Side-chain replacements in a minibinder against a bacterial glyoxalase/bleomycin resistance protein/dioxygenase

Target, a bacterial glyoxalase/bleomycin resistance protein/dioxygenase: MPIVLDSLDHVVLTIASIDKTIAFYERVLGMTAREFKPQRYALHFGAQKINLHEVGTVVDPNVRHATAGSGDLCFLTRMPLDDVIAHLQAEGVAIVQGPVGATGARHRLRSVYIYDPDENLIEIANEV

Starting design, a minibinder of 64 residues: SPYNVTPLTADEARRLRRATQRLIRRAEEAGVKSGEAGQRLANARSLLARVEAHMRELRRRGGQ

Predicted complex (target, then binder):
Amino acid sequence: MPIVLDSLDHVVLTIASIDKTIAFYERVLGMTAREFKPQRYALHFGAQKINLHEVGTVVDPNVRHATAGSGDLCFLTRMPLDDVIAHLQAEGVAIVQGPVGATGARHRLRSVYIYDPDENLIEIANEV
Amino acid sequence: SPYNVTPLTADEARRLRRATQRLIRRAEEAGVKSGEAGQRLANARSLLARVEAHMRELRRRGGQ
């Protein structure tokens, strides 16, 4: 019998600076940082989280090619995309692409793309 | 680099104007004057100005 998966609980990002990452994701993306072990942080949003691994930290087990800036994530929001754009501009965050159409897991998307402090690619999308 | 408003249609520009105006009103109601929050307000006002200029240009062309 094959394994049956229900959901994605979390992912891990490898990042250069915990403080810079937390500041960006809290202010720009409205996530909540929580310390879940001594000096181990996660970014919470909706029913999910992103665990953070600072470069140079020994973590076992870990990915074989821990590289800052290798992330490519899409976040869905019900916040109207025009409000997202105004917010990003106010925060001084460059929109590198969009609004553009994209294909989501359930529906087509309208998306904008930005970079985080490590140049991870972040898509912020409305389902359409 | 600033968000490029030039490709926006009239409808898209109107929606972005309204969103930007809401953001500015919330910041003004909160008494934002300086610091990082003040810079965010200044950035939003700059965007509003660019959107409104683009809308004026669209009206000039749309009268064609």

The site centers on a target helix that is acidic at both ends (Asp82, Asp83 and Glu91), with Ile85, Ala86, His87, Gln89 and Ala90 between them. A target loop carrying Ala94, Ile95 and Pro99 follows. The binder meets this surface with two helices and its N-terminal loop. Its Arg15, Arg22 and Arg40 form salt bridges with target Asp82, Asp83 and Glu91, respectively, while its Leu16 and Ala19 rest against the start of the target helix. All structures here are modeled, and every effect on binding is a prediction drawn from them, not a measurement.

Our model suggests that T20L with G63Q greatly hinders recognition of the target. Thr20, in the binder's first helix, only grazes target Ala86, and Gly63, at the end of the second, has no steady contact. The variant cannot be placed reliably on the target. Leucine may be too bulky at position 20, although this pair does not separate the replacements. The starting design is retained.

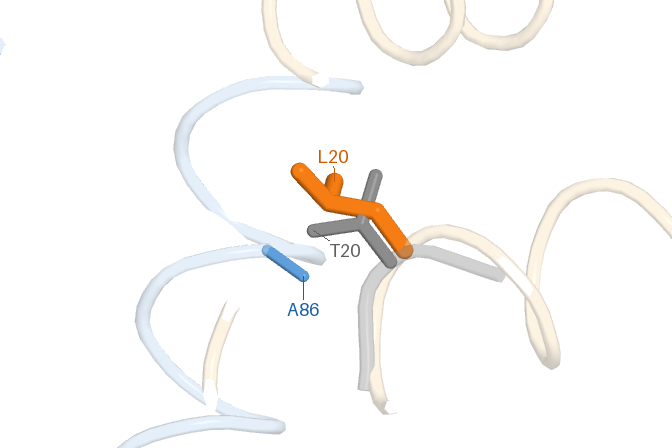
T20L near target Ala86, with the variant laid onto the earlier pose; the old side chain is gray, the new one orange and target residues blue. The close-ups each come from a single predicted structure, whose polar contacts are dashed; some don't hold up in repeat predictions, and the text doesn't count them.

Consider Y3W with R40W, which is predicted to worsen binding sharply. Binder Tyr3 lies against target Ile85, Gln89 and Ile95, while binder Arg40 covers target Ala90 and pairs with Glu91. No dependable pose emerges with the tryptophans. An indole may fit poorly at position 3, and at position 40 it cannot supply the charge for a salt bridge. Neither replacement is kept.

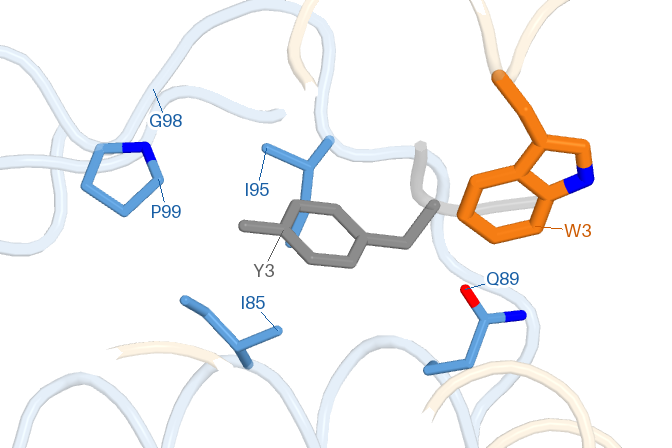
Y3W laid onto the earlier pose, among target Ile85, Gln89, Ile95 and Pro99.

If the binder undergoes L23F and R40M, its complex with the target is expected to form far less readily. Binder Leu23 originally touches target Ala86, His87 and Ala90, but the variant's placement is too uncertain to assign contacts. Methionine preserves much of arginine's reach without its attraction to target Glu91, which could contribute to the loss. The starting design remains the best design so far.

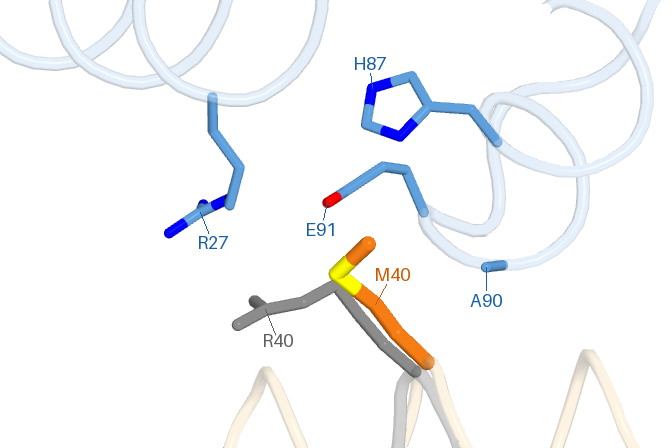
R40M laid onto the earlier pose, near target Arg27, His87, Ala90 and Glu91.

Predicted binding with Y3F and L47V worsens. The first replacement removes the hydroxyl from the ring beside target Ile85 and Ile95. The second shortens a side chain that leans on target Gln89 and introduces a residue less suited to a helix. With no reliable pose, the loss cannot be assigned to either, and the pair is dropped.

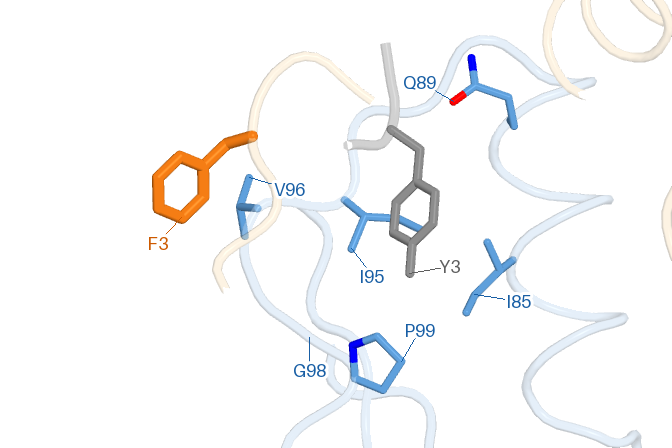
Y3F laid onto the earlier pose, with target Ile85, Gln89, Ile95 and Pro99.

Our model suggests that E36Q with R40W hinders recognition of the target. Binder Glu36 and Arg40 form salt bridges with target Arg27 and Glu91, respectively, and the variant, which has no settled pose, lacks both charges. Any relief of repulsion between binder Arg40 and target Arg27 appears insufficient to compensate. The starting design stands.

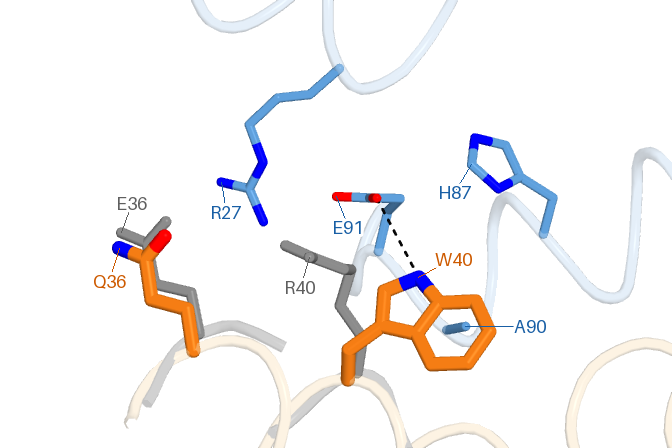
R40W and E36Q with target Arg27, His87, Ala90 and Glu91.

Consider Y3F, Q39T and A44L, which together improve predicted binding. Binder Phe3 keeps the tyrosine's packing and its backbone hydrogen bond to target Gln89, and also reaches target Pro99. Where binder Ala44 only brushes target Ala90, Leu44 sits against both Ala86 and Ala90. The binder gives up a faint contact with target Ala90 at position 39, along with the packing of Leu23 on that residue.

The target's small alanines plausibly leave room for a larger nonpolar partner, and its isoleucines and proline suit a plain phenyl ring. Since Y3F also occurs in a poorer design, the credit belongs to the combination. All three replacements carry forward in the best design so far.

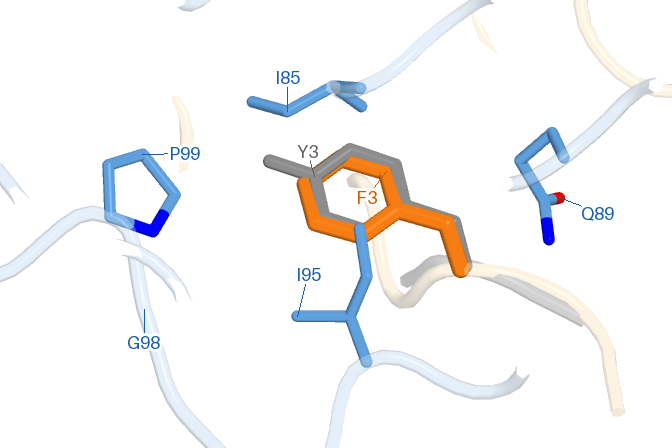
Y3F among target Ile85, Gln89, Ile95, Gly98 and Pro99.

If this binder undergoes S1P and T20L, the complex is expected to form much less readily. Binder Ser1 lightly touches target Gln89 and Ala94, and binder Thr20 skims target Ala86; the new contacts cannot be established. A second large loss involving T20L hints that leucine does not fit so near the target helix. The pair is discarded.

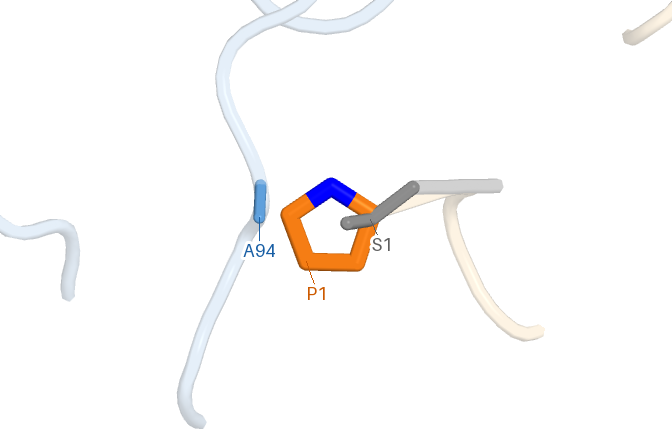
S1P laid onto the earlier pose, beside target Ala94.

Predicted binding with L23F and G62R improves. Binder Leu23 now packs only against target Ala86, whereas Phe23 spans Asp83, Ala86 and His87. Position 62 has no steady target contact before or after, and binder Leu47 loses a contact with target Ala86. A broad ring covering adjacent helical turns is the likelier explanation, though it is not isolated. This also casts suspicion on R40M in the earlier pairing with L23F. Both replacements enter the best design so far.

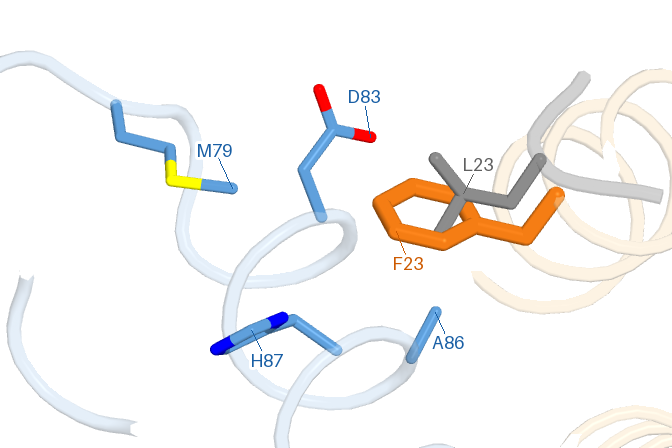
L23F with target Met79, Asp83, Ala86 and His87.

Our model suggests that S1P with K33R enhances recognition of the target. Binder Pro1 settles against target Ala94, which serine only grazes, while loop position 33 makes no lasting contact with either side chain. Elsewhere, binder Arg40 gains packing on target Glu91, and binder Leu8 loses it on target Pro99. Proline's rigid, nonpolar ring may suit the alanine methyl group better than serine does. This becomes the best design so far, with both replacements kept.

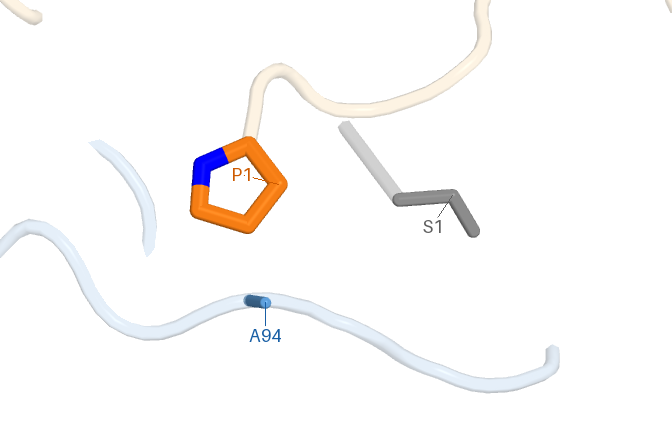
S1P beside target Ala94, with the old binder laid onto the new pose.

Consider P2Y with L47A, which worsens modeled binding. Binder Tyr2 lacks proline's light touch on target Gln89, while binder Ala47 still packs there. The losses appear at other binder positions: Pro1 no longer packs on target Ala94, and Phe3 and Asn43 lose their hydrogen bonds to target Gln89. A more flexible loop or a smaller side chain at position 47 could shift the binder around that glutamine. Neither replacement is adopted.

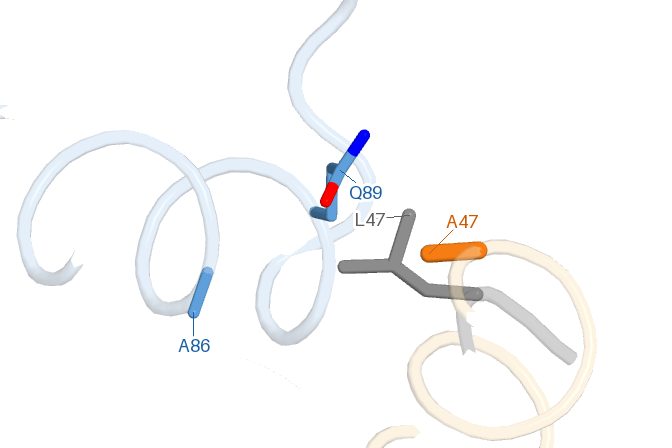
L47A with target Ala86 and Gln89.

If the binder undergoes F3H, R40M and R50H, the complex is predicted to form far less readily. All three binder positions engage the target: Phe3 at Ile85, Ile95 and Pro99, Arg40 at Ala90 and Glu91, and Arg50 through a hydrogen bond to Gln89. The variant has no trustworthy pose and is set aside. Histidine may be too polar at position 3 and too short at position 50, while methionine again removes a positive charge near target Glu91.

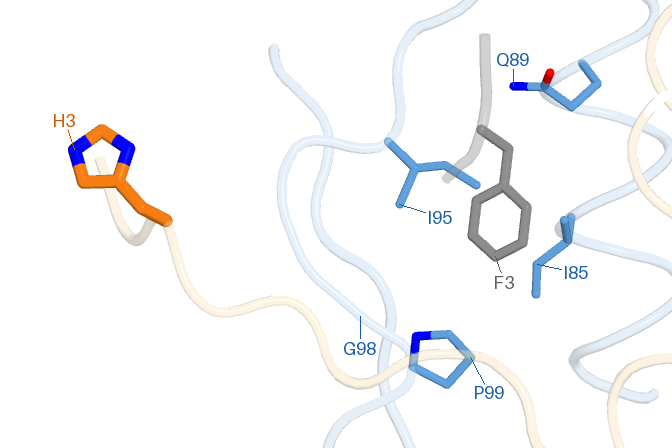
F3H laid onto the earlier pose, among target Ile85, Gln89, Ile95 and Pro99.

Computed binding with P2Y and N4D worsens. Binder position 2 only skims target Gln89 with either residue, and position 4 has no steady partner before or after. Binder Pro1 actually gains a backbone hydrogen bond to target Gln89 and packing against target Gly92 and Val93, so the contacts do not explain the result. The best design so far is unchanged.

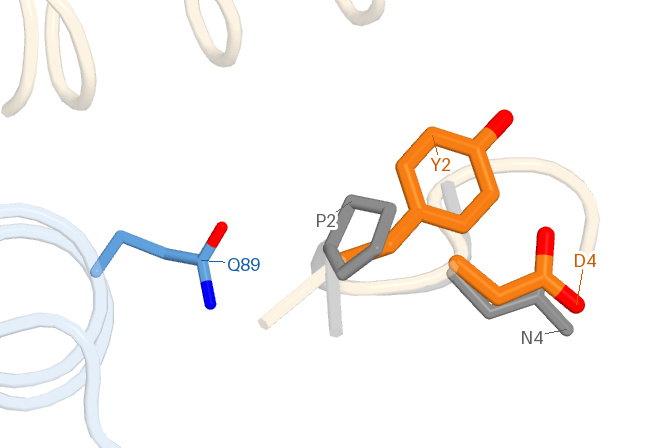
P2Y and N4D with target Gln89.

Our model suggests that P2Y, T20L and L47A together strongly hinder recognition of the target. The original binder residues lie beside target Gln89 (Pro2 and Leu47) and Ala86 (Thr20). P2Y with L47A is already unfavorable, but adding T20L deepens the loss and leaves no reliable pose. This comparison points more directly to leucine at position 20, perhaps through crowding. None of the three is kept.

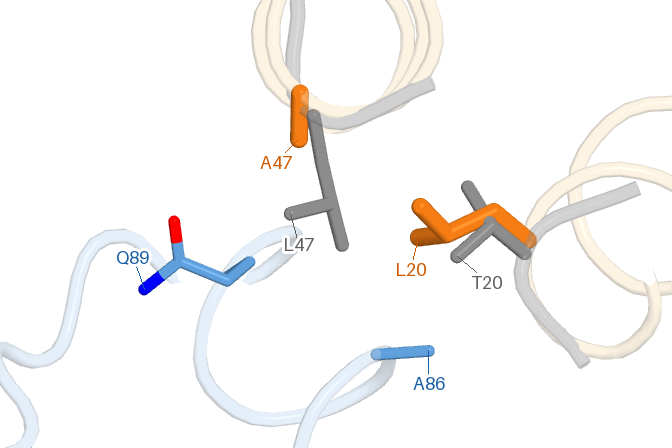
L47A and T20L laid onto the earlier pose, near target Ala86 and Gln89.

Consider P2Y, T20L and A49R, a combination predicted to worsen binding severely. Binder Pro2 and Thr20 make only glancing contacts with target Gln89 and Ala86, and binder Ala49 makes no steady one. The variant cannot be positioned with confidence and is dropped. It resembles the other designs containing T20L and so says little about arginine at position 49.

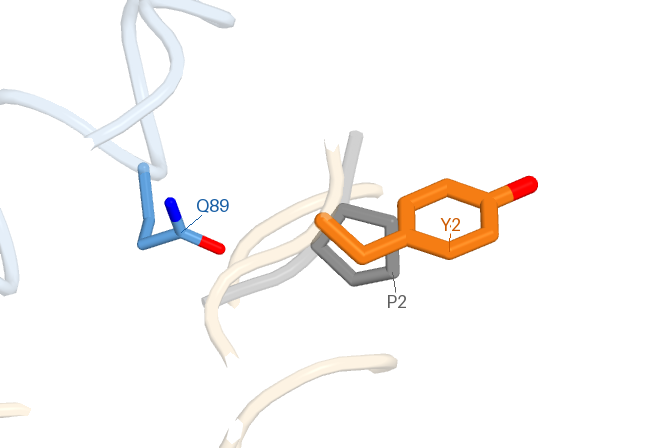
P2Y laid onto the earlier pose, beside target Gln89.

If the binder undergoes P2Y and D11A, the complex is expected to form less readily. Binder Tyr2 now lies against target Ala94, but binder Pro1 loses that same contact, and position 11 stays out of the interface. Proline restricts the backbone, so its removal at position 2 may carry a cost that contacts do not show. An effect of D11A cannot be excluded, and neither replacement carries forward.

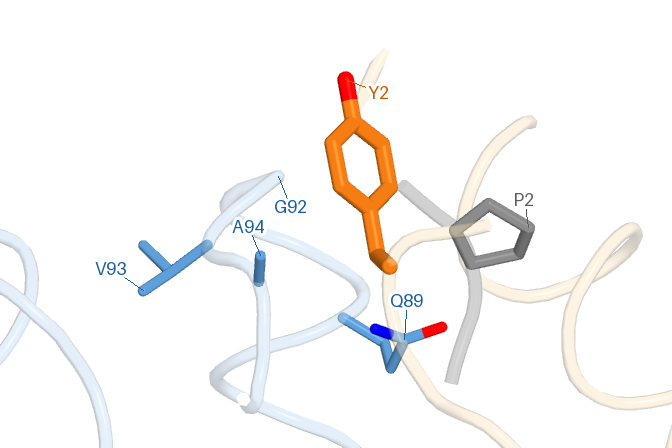
P2Y with target Gln89, Gly92, Val93 and Ala94.

Predicted binding with T20L and G38A worsens greatly. Binder Gly38 has no steady target contact, and replacing Thr20 beside target Ala86 again accompanies an unresolved pose. The light contact made by threonine apparently does not mean that a larger side chain is welcome. This pair is also discarded.

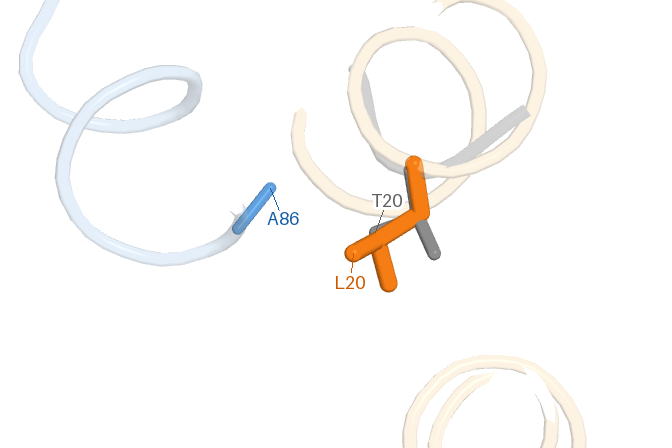
T20L laid onto the earlier pose, next to target Ala86.

Our model suggests that P1G with A10P hinders recognition of the target. Binder Gly1 retains only a trace of proline's contact with target Ala94. Position 10 stays out of the interface, and binder Leu8 regains its packing on target Pro99. The loss may reflect reduced packing at the terminus, a disturbance of the first helix by proline, or both. Neither replacement is retained.

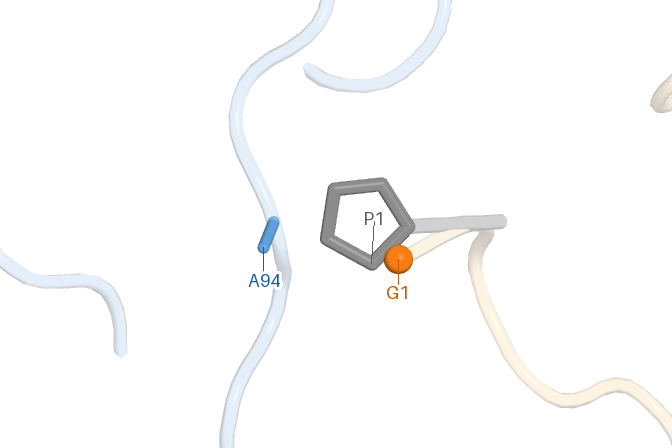
P1G beside target Ala94.

The best design overall carries S1P, Y3F, L23F, K33R, Q39T, A44L and G62R. Its predicted binding is far better than that of the starting design, and its interface is modeled with confidence.

Final design: PPFNVTPLTADEARRLRRATQRFIRRAEEAGVRSGEAGTRLANLRSLLARVEAHMRELRRRRGQ

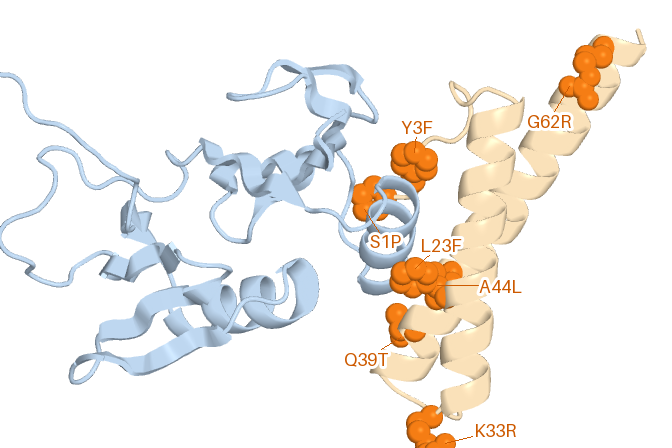
The whole final complex, with the target pale blue, the binder pale orange and the side chains that differ from the start as orange spheres.

The predictions favor a binder that covers the middle of the target helix and the following loop with nonpolar side chains. In the preferred arrangement, binder Phe3 meets target Ile85, Ile95 and Pro99, binder Phe23 spans target Asp83, Ala86 and His87, binder Leu44 covers target Ala86 and Ala90, and binder Pro1 rests on target Ala94. Each arrives with other replacements, so its individual benefit is inferred. The accompanying Arg33, Thr39 and Arg62 have no steady target contact.

Polar contacts border this packing. Binder Arg15 and Arg22 pair with target Asp82 and Asp83 beside the nonpolar binder residues Leu16 and Ala19, and binder Asn43 hydrogen-bonds to the target backbone at Gln89 and Ala90, although none of these positions is varied. The predictions also favor keeping the long, positive binder Arg40 beside target Glu91, and binder Leu47 and Arg50 to pack against and hydrogen-bond with target Gln89.

The clearest replacement to avoid is T20L, which accompanies a large predicted loss wherever it appears. Designs with P2Y, with tryptophan or histidine at position 3, with tryptophan or methionine at position 40, or with a smaller side chain at position 47 are also disfavored, though always in combination with other replacements.